# A minibinder against a Streptophytina RNA methyltransferase

The target is an RNA methyltransferase from Streptophytina.

Target sequence: MPIRVLTVGKKRSQGTQLLVEEYKEKLSYYCGVEDTLIKSNPKLTSDVKVQIEAEDTAMMQQLKAEDFVVVLDENGKDVISEQIADLIGDAGNTGSSRLTFCIGGPYGLGVQVRERADATIRLSSLVLNHQVALIVLMEQLYRAWTIIKGQKYHH

Starting binder: MPLSNPAAFEEIRRELNELRRKYAGKLALQMFADHAEELARRLFASDDPGEIEQIKEAIREAAERWSGRSKALRELAGFYRRALELAS

Modelled complex:
Amino acid sequence: MPIRVLTVGKKRSQGTQLLVEEYKEKLSYYCGVEDTLIKSNPKLTSDVKVQIEAEDTAMMQQLKAEDFVVVLDENGKDVISEQIADLIGDAGNTGSSRLTFCIGGPYGLGVQVRERADATIRLSSLVLNHQVALIVLMEQLYRAWTIIKGQKYHH
Amino acid sequence: MPLSNPAAFEEIRRELNELRRKYAGKLALQMFADHAEELARRLFASDDPGEIEQIKEAIREAAERWSGRSKALRELAGFYRRALELAS
């Protein structure tokens, strides 16, 4: 099952992008992986509600009915690495053709994406900005695959 | 978060918990159930007609997506339809 990560944000720093590419290469041994950056504040507005709605609409355009959609949210279900591995292994049994993770921008995900979601998780009790959350997610996806394949990366 | 009809919500939550037990080893289905319970809770707690209609539409769309999938997801679709009936 291919995995896709959608992140709302501005242009990534060079260091962040290099690390994302490193994880994508490592993940490519296990599954197809795509990451897509959705432009933060595309209407260049100071109105937070209008910004959230524009980002929400842009993210919704990336989602398909056949996706298993997981949103990252500070109010989501706390998960451990083994549960992320279980999620990846079980997602195919839902009839979904793609597993899609959604990371919101500075003001979070909009209501359309939250209601479309099939699951809502939290990777950390700490508040993470979207670039750090992306890296944490990519690390956890790689770790999850090593658990699925019985490799010794995860202890 | 006060519920408009706590007895009705508790009844359908009990049915959802039976589904959780039936599929205990399937984490993706547990996450579907958790999300479904939260949508239903919001539906029964809201006093905003616009929010209520928005949540009802999300529930109808989810039920339709899931009805053609697996047996477990068809049971979740049934849960959603019962929630819509009780919220009417």

All structures and binding changes described here are computed predictions, not experimental observations.

## Binder helices 2 and 3 and their neighbouring loops

The R65L variant's predicted grip on the target is far looser than that of the template, the best design so far, which at this point is the starting binder. In helix 3, binder R65 lies against target A65 and R116 and, despite the like charge of R116, forms a salt bridge with target D118. Leucine cannot form that bridge, and the variant has no reliable placement on the target.

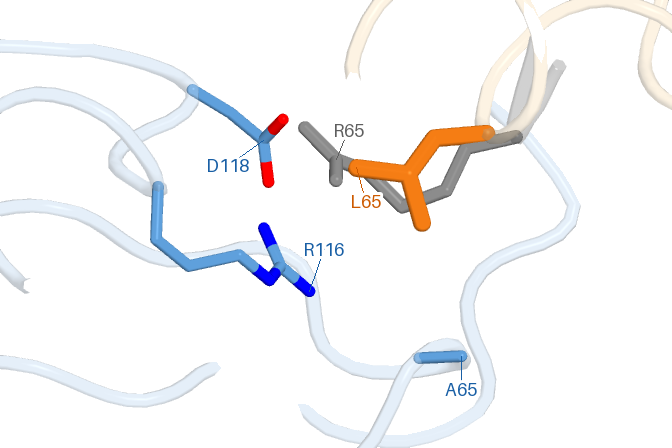
R65L is overlaid on the template's pose near target A65, R116 and D118, with the old side chain gray, the new one orange and target residues blue. The close-ups each come from a single predicted structure, whose polar contacts are dashed; the text follows the consensus of the predictions, so the two can differ.

With R65E, the binder is predicted to underperform the template by a wide margin. Glutamate might seem a good partner for target R116, but it also brings a negative charge toward target D118. No convincing complex emerges, which suggests that pairing with D118 matters more than relieving the repulsion from R116.

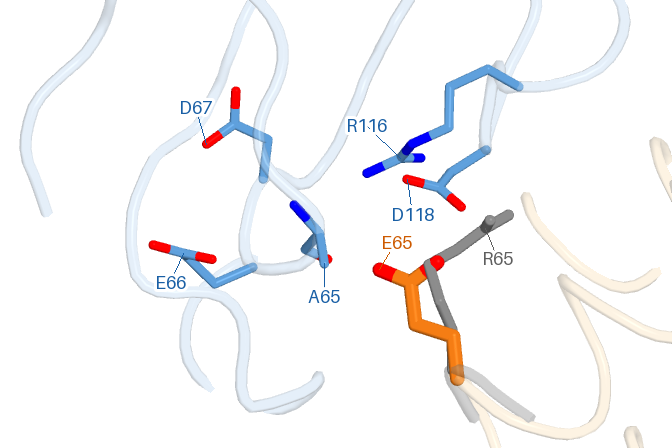
R65E is overlaid on the template's pose beside target A65, E66, D67, R116 and D118.

In this binder, M31Y sharply reduces predicted binding. Binder M31, in helix 2, rests on the hydrophobic target residues L87 and I121. The tyrosine variant's placement is too uncertain to reveal new contacts, but a rigid ring with a polar tip may fit poorly where a slender, flexible chain sits comfortably.

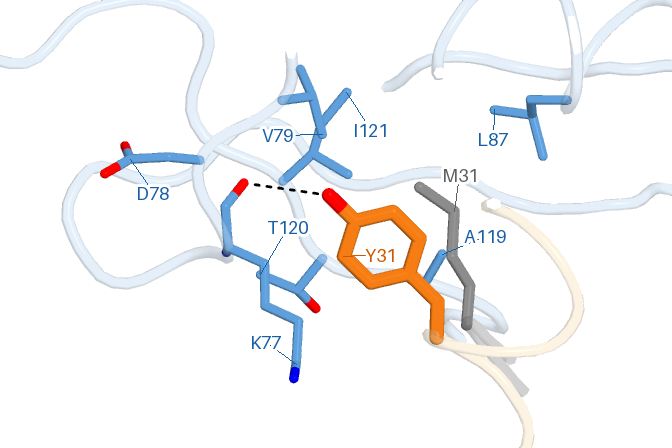
M31Y is shown with target residues including K77, V79, L87, A119 and I121.

If R65A were made, binding would be expected to suffer badly. Alanine removes most of the side chain that reaches target A65, R116 and D118, and again no dependable binding mode results. Since hydrophobic, acidic and small replacements all fare poorly, the likely cause is the loss of arginine's reach and positive charge.

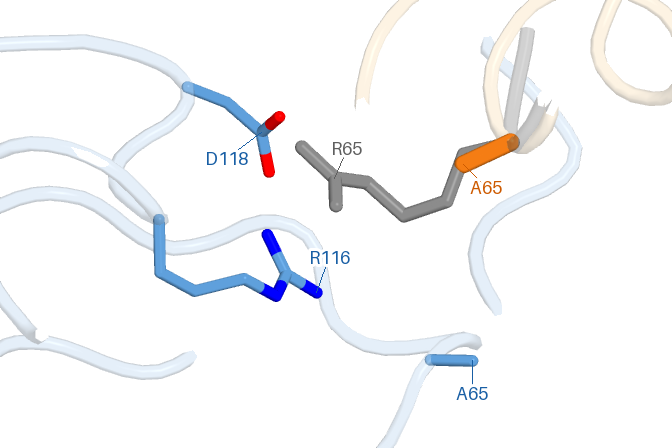
R65A is overlaid on the template's pose next to target A65, R116 and D118.

With K26H, modelled binding holds steady. Binder K26, in the loop before helix 2, only grazes target D90 and N93, whereas histidine settles against D90. The closer contact brings no clear advantage, so the template keeps K26.

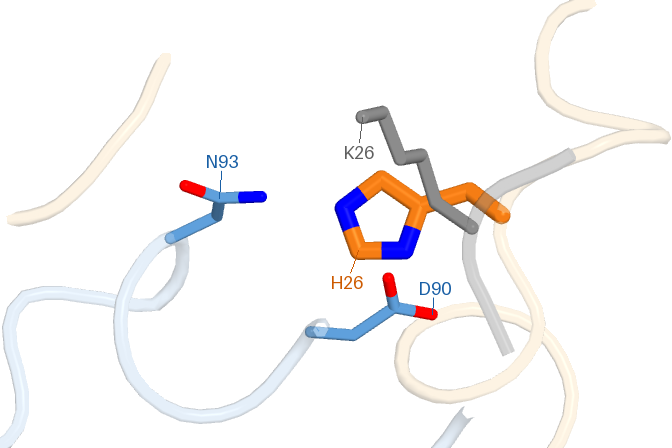
K26H is shown beside target D90 and N93.

The R69Q variant's computed grip is looser than the template's. From the loop after helix 3, binder R69 hydrogen-bonds to the backbone of target A65 and to target S96, and lies against G95 next to it. With glutamine, the binder cannot be placed with confidence. This shorter side chain has fewer hydrogen-bond donors and may be unable to link the two target loops.

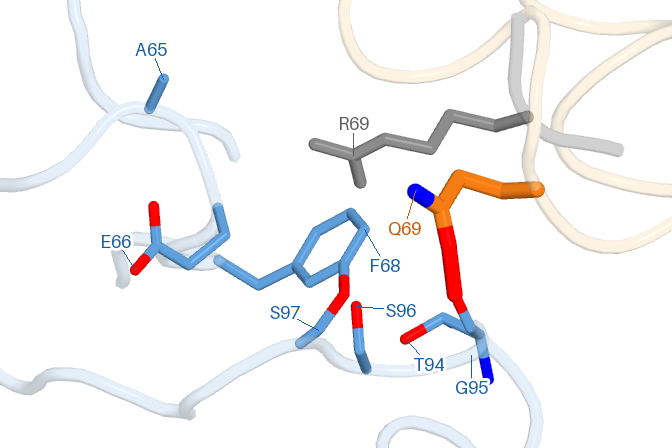
R69Q is shown among target residues including A65, T94, G95 and S96.

## The target helices around L87 and E115

With L27M, the binder is predicted to outperform the template. Binder L27, in helix 2, touches target Q83 and D86 and makes a backbone hydrogen bond to target D90. Methionine keeps all of this and also reaches target L87, while binder K26 moves against D90. The longer, unbranched chain probably covers the hydrophobic surface more fully. M27 joins the template.

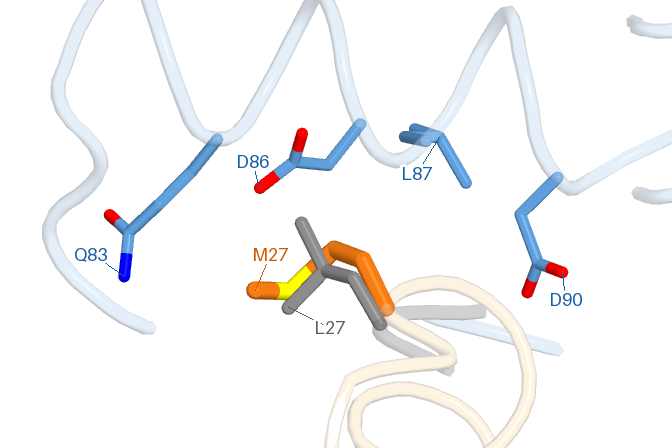
L27M is shown with target Q83, D86, L87 and D90.

In this binder, H35E greatly reduces modelled binding. Binder H35, in helix 2, lies against target A117 and D118 and hydrogen-bonds to the A117 backbone and to target T120. The glutamate variant yields no trustworthy complex. A carboxylate cannot donate hydrogen bonds as histidine can, and it is plausibly repelled by D118.

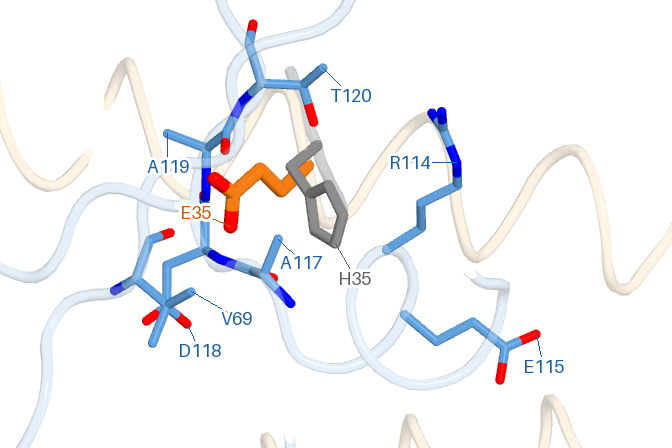
H35E is overlaid on the template's pose near target E115, A117, D118, A119 and T120.

If Q54R were made, binding would be expected to improve. Binder Q54, in helix 3, contacts target V111 and E115. Arginine preserves both contacts and adds a salt bridge to E115, the likely source of the gain: its long stem still packs while its tip complements the acid. R54 is carried forward.

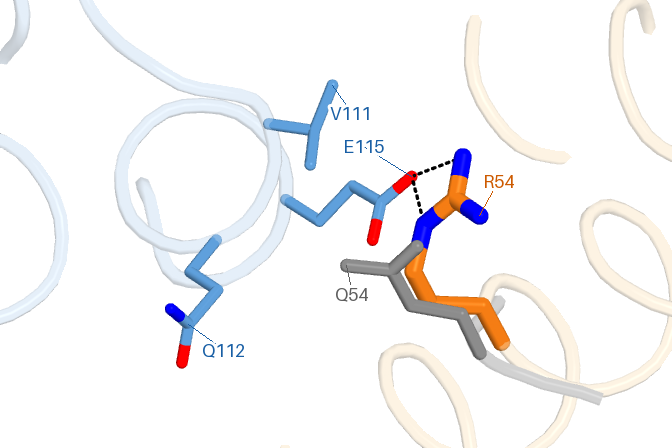
Q54R is shown with target V111, Q112 and E115.

## The target surface around F68, L87 and D118

With L73F, computed binding rises. Binder L73, in helix 4, touches only target T94, while phenylalanine reaches target F68 as well. Binder A28 loses its packing against target D90, and binder M31 loses a contact with target A119, but the meeting of two aromatic side chains appears to outweigh these losses. The template takes on F73.

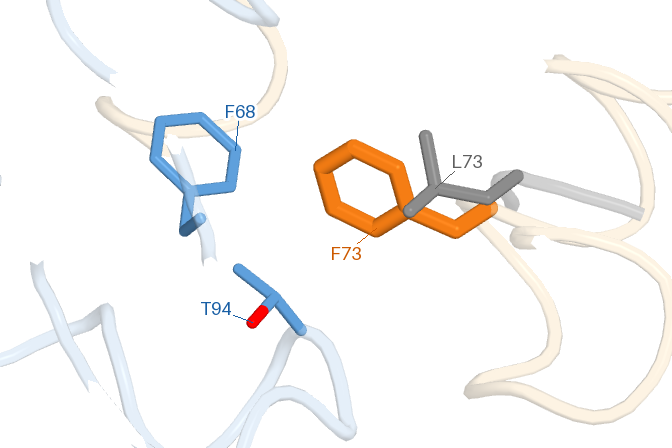
L73F is shown beside target F68 and T94.

The M27L variant's predicted grip is far looser than the template's. Returning to leucine retains the contacts with target Q83, D86 and D90 but gives up L87. Elsewhere, binder A28 regains its packing on target D90, and binder W66 parts from target T94. Methionine is thus favored in two different backgrounds, which supports a role for the L87 contact. M27 stays.

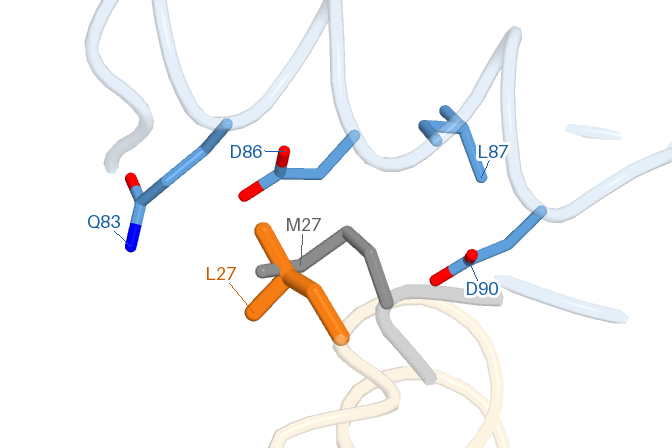
M27L is shown with target Q83, D86, L87 and D90.

With F32S, the binder is predicted to outperform the template by a large margin. Binder F32, in helix 2, touches target F68, T94 and D118 in the starting design, but only D118 in the current template. Serine hydrogen-bonds to the D118 backbone, and a new hydrogen bond joins the backbones of binder S70 and target T94.

A bulky nonpolar ring is a poor partner for aspartate, and removing it may let the two proteins settle closer together. A side chain's role can shift as other positions change, so its contacts are worth rechecking in each template. S32 is adopted.

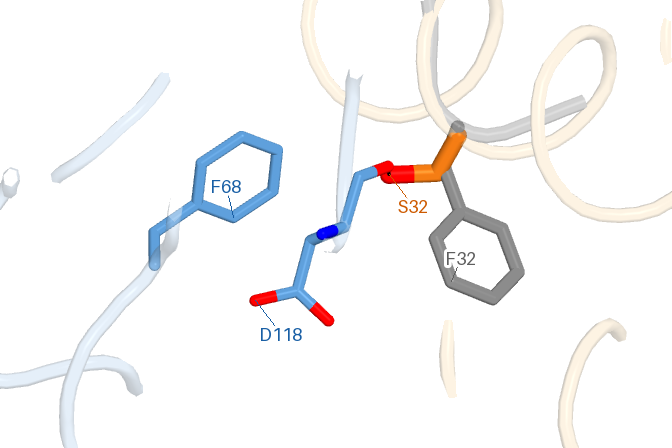
F32S is shown next to target F68 and D118.

In this binder, M31L leaves predicted binding essentially unaltered. Binder M31 now touches target Q83, L87 and I121. Leucine keeps L87 and I121 and trades Q83 for target K77 and A119. Taken with the tyrosine result, this suggests that the site suits medium-sized, nonaromatic hydrophobic side chains. The template retains M31.

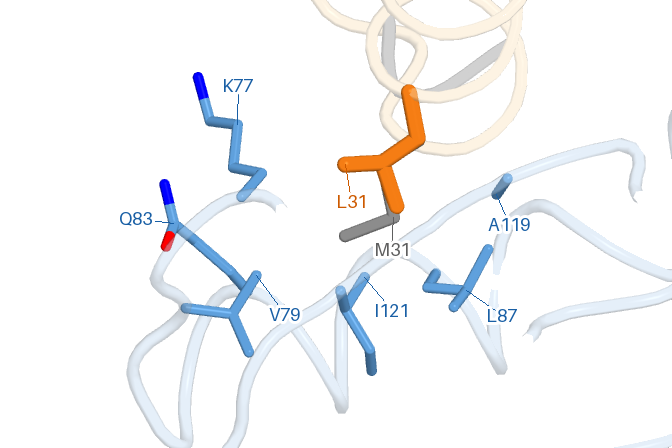
M31L is shown with target K77, V79, Q83, L87, A119 and I121.

## Around the target's acidic E115 and D90

If I55L were made, binding would be expected to stay about the same. Binder I55, in helix 3, only brushes target E115. Leucine makes fuller contact with E115, but binder A58 loses its own, so the two changes may cancel. The mutation is not kept.

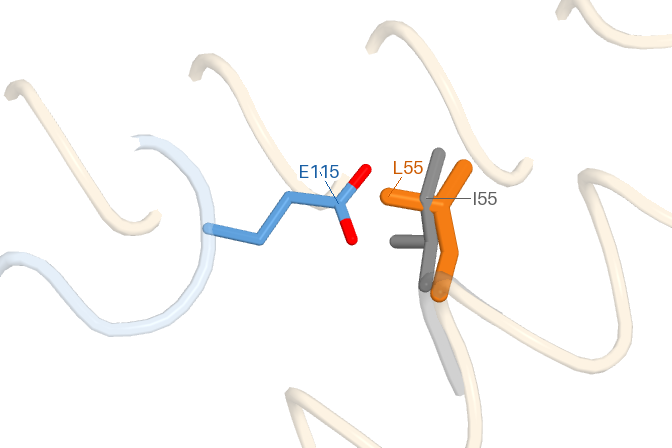
I55L is shown beside target E115.

With K26N, modelled binding holds steady. Binder K26 rests against target D90, which the shorter asparagine hardly reaches, and binder A28 loses a backbone hydrogen bond to D90. The contacts do not explain why these losses cost so little, though the histidine variant also points to a tolerant position. K26 remains.

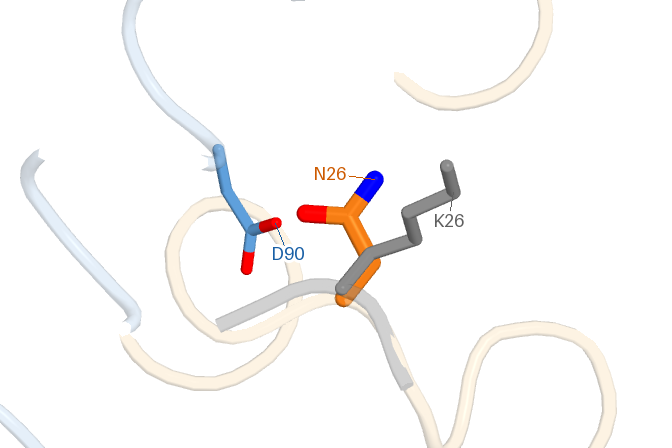
K26N is shown beside target D90.

The A58R variant's computed grip is neither clearly tighter nor looser than the template's. Arginine keeps binder A58's contact with target E115 and adds a hydrogen bond to target Q112. Binder H35 gains packing on E115 and a hydrogen bond to its backbone, but loses its bond to target T120, and binder R54 stops packing against E115. The mutation seems mainly to redistribute contacts, and the template keeps A58.

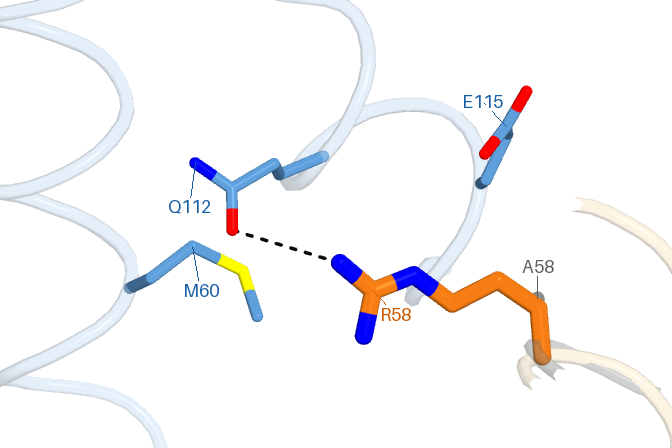
A58R is shown with target M60, Q112 and E115.

## The whole interface

The best design of the series carries L27M, F32S, Q54R and L73F. It is predicted to bind far better than the starting binder, and its interface is modelled with confidence.

Final binder: MPLSNPAAFEEIRRELNELRRKYAGKMALQMSADHAEELARRLFASDDPGEIERIKEAIREAAERWSGRSKAFRELAGFYRRALELAS

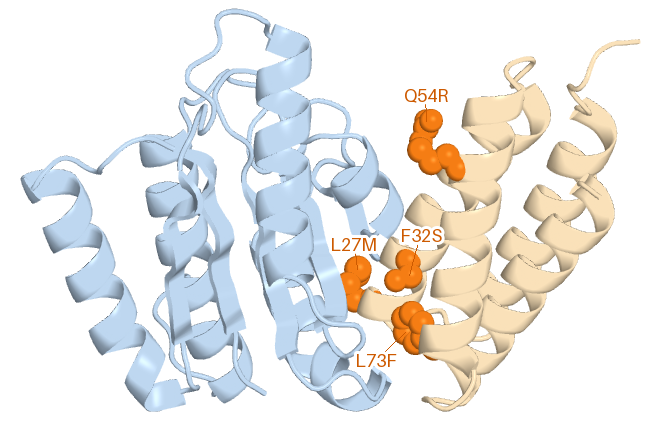
The final complex shows the target in pale blue and the binder in pale orange, with side chains that differ from the start as orange spheres.

On the target's hydrophobic surfaces, the predictions favor side chains of matching size and reach. Methionine at binder position 27 extends to target L87, methionine or leucine at position 31 covers target L87 and I121, and phenylalanine at position 73 meets target F68 and T94. Binder W66 shares that last patch, although no variant tests it.

On the polar surfaces, they favor binder arginines at position 65 to pair with target D118, at 54 to pair with target E115, and at 69 to link target A65 and S96. Along the target stretch from A117 to T120, they favor binder side chains that hydrogen-bond to the backbone: a small serine at 32 and histidine at 35. Binder D34 and R42 form further, untested salt bridges with target K77 and E115, respectively.

The predictions argue against replacing binder R65 or R69, and against glutamate at binder position 35, tyrosine at 31, leucine at 27 and, in this background, phenylalanine at 32. The mutations tried at binder positions 26, 55 and 58 make little difference, so a new contact is best judged together with what its neighbours give up.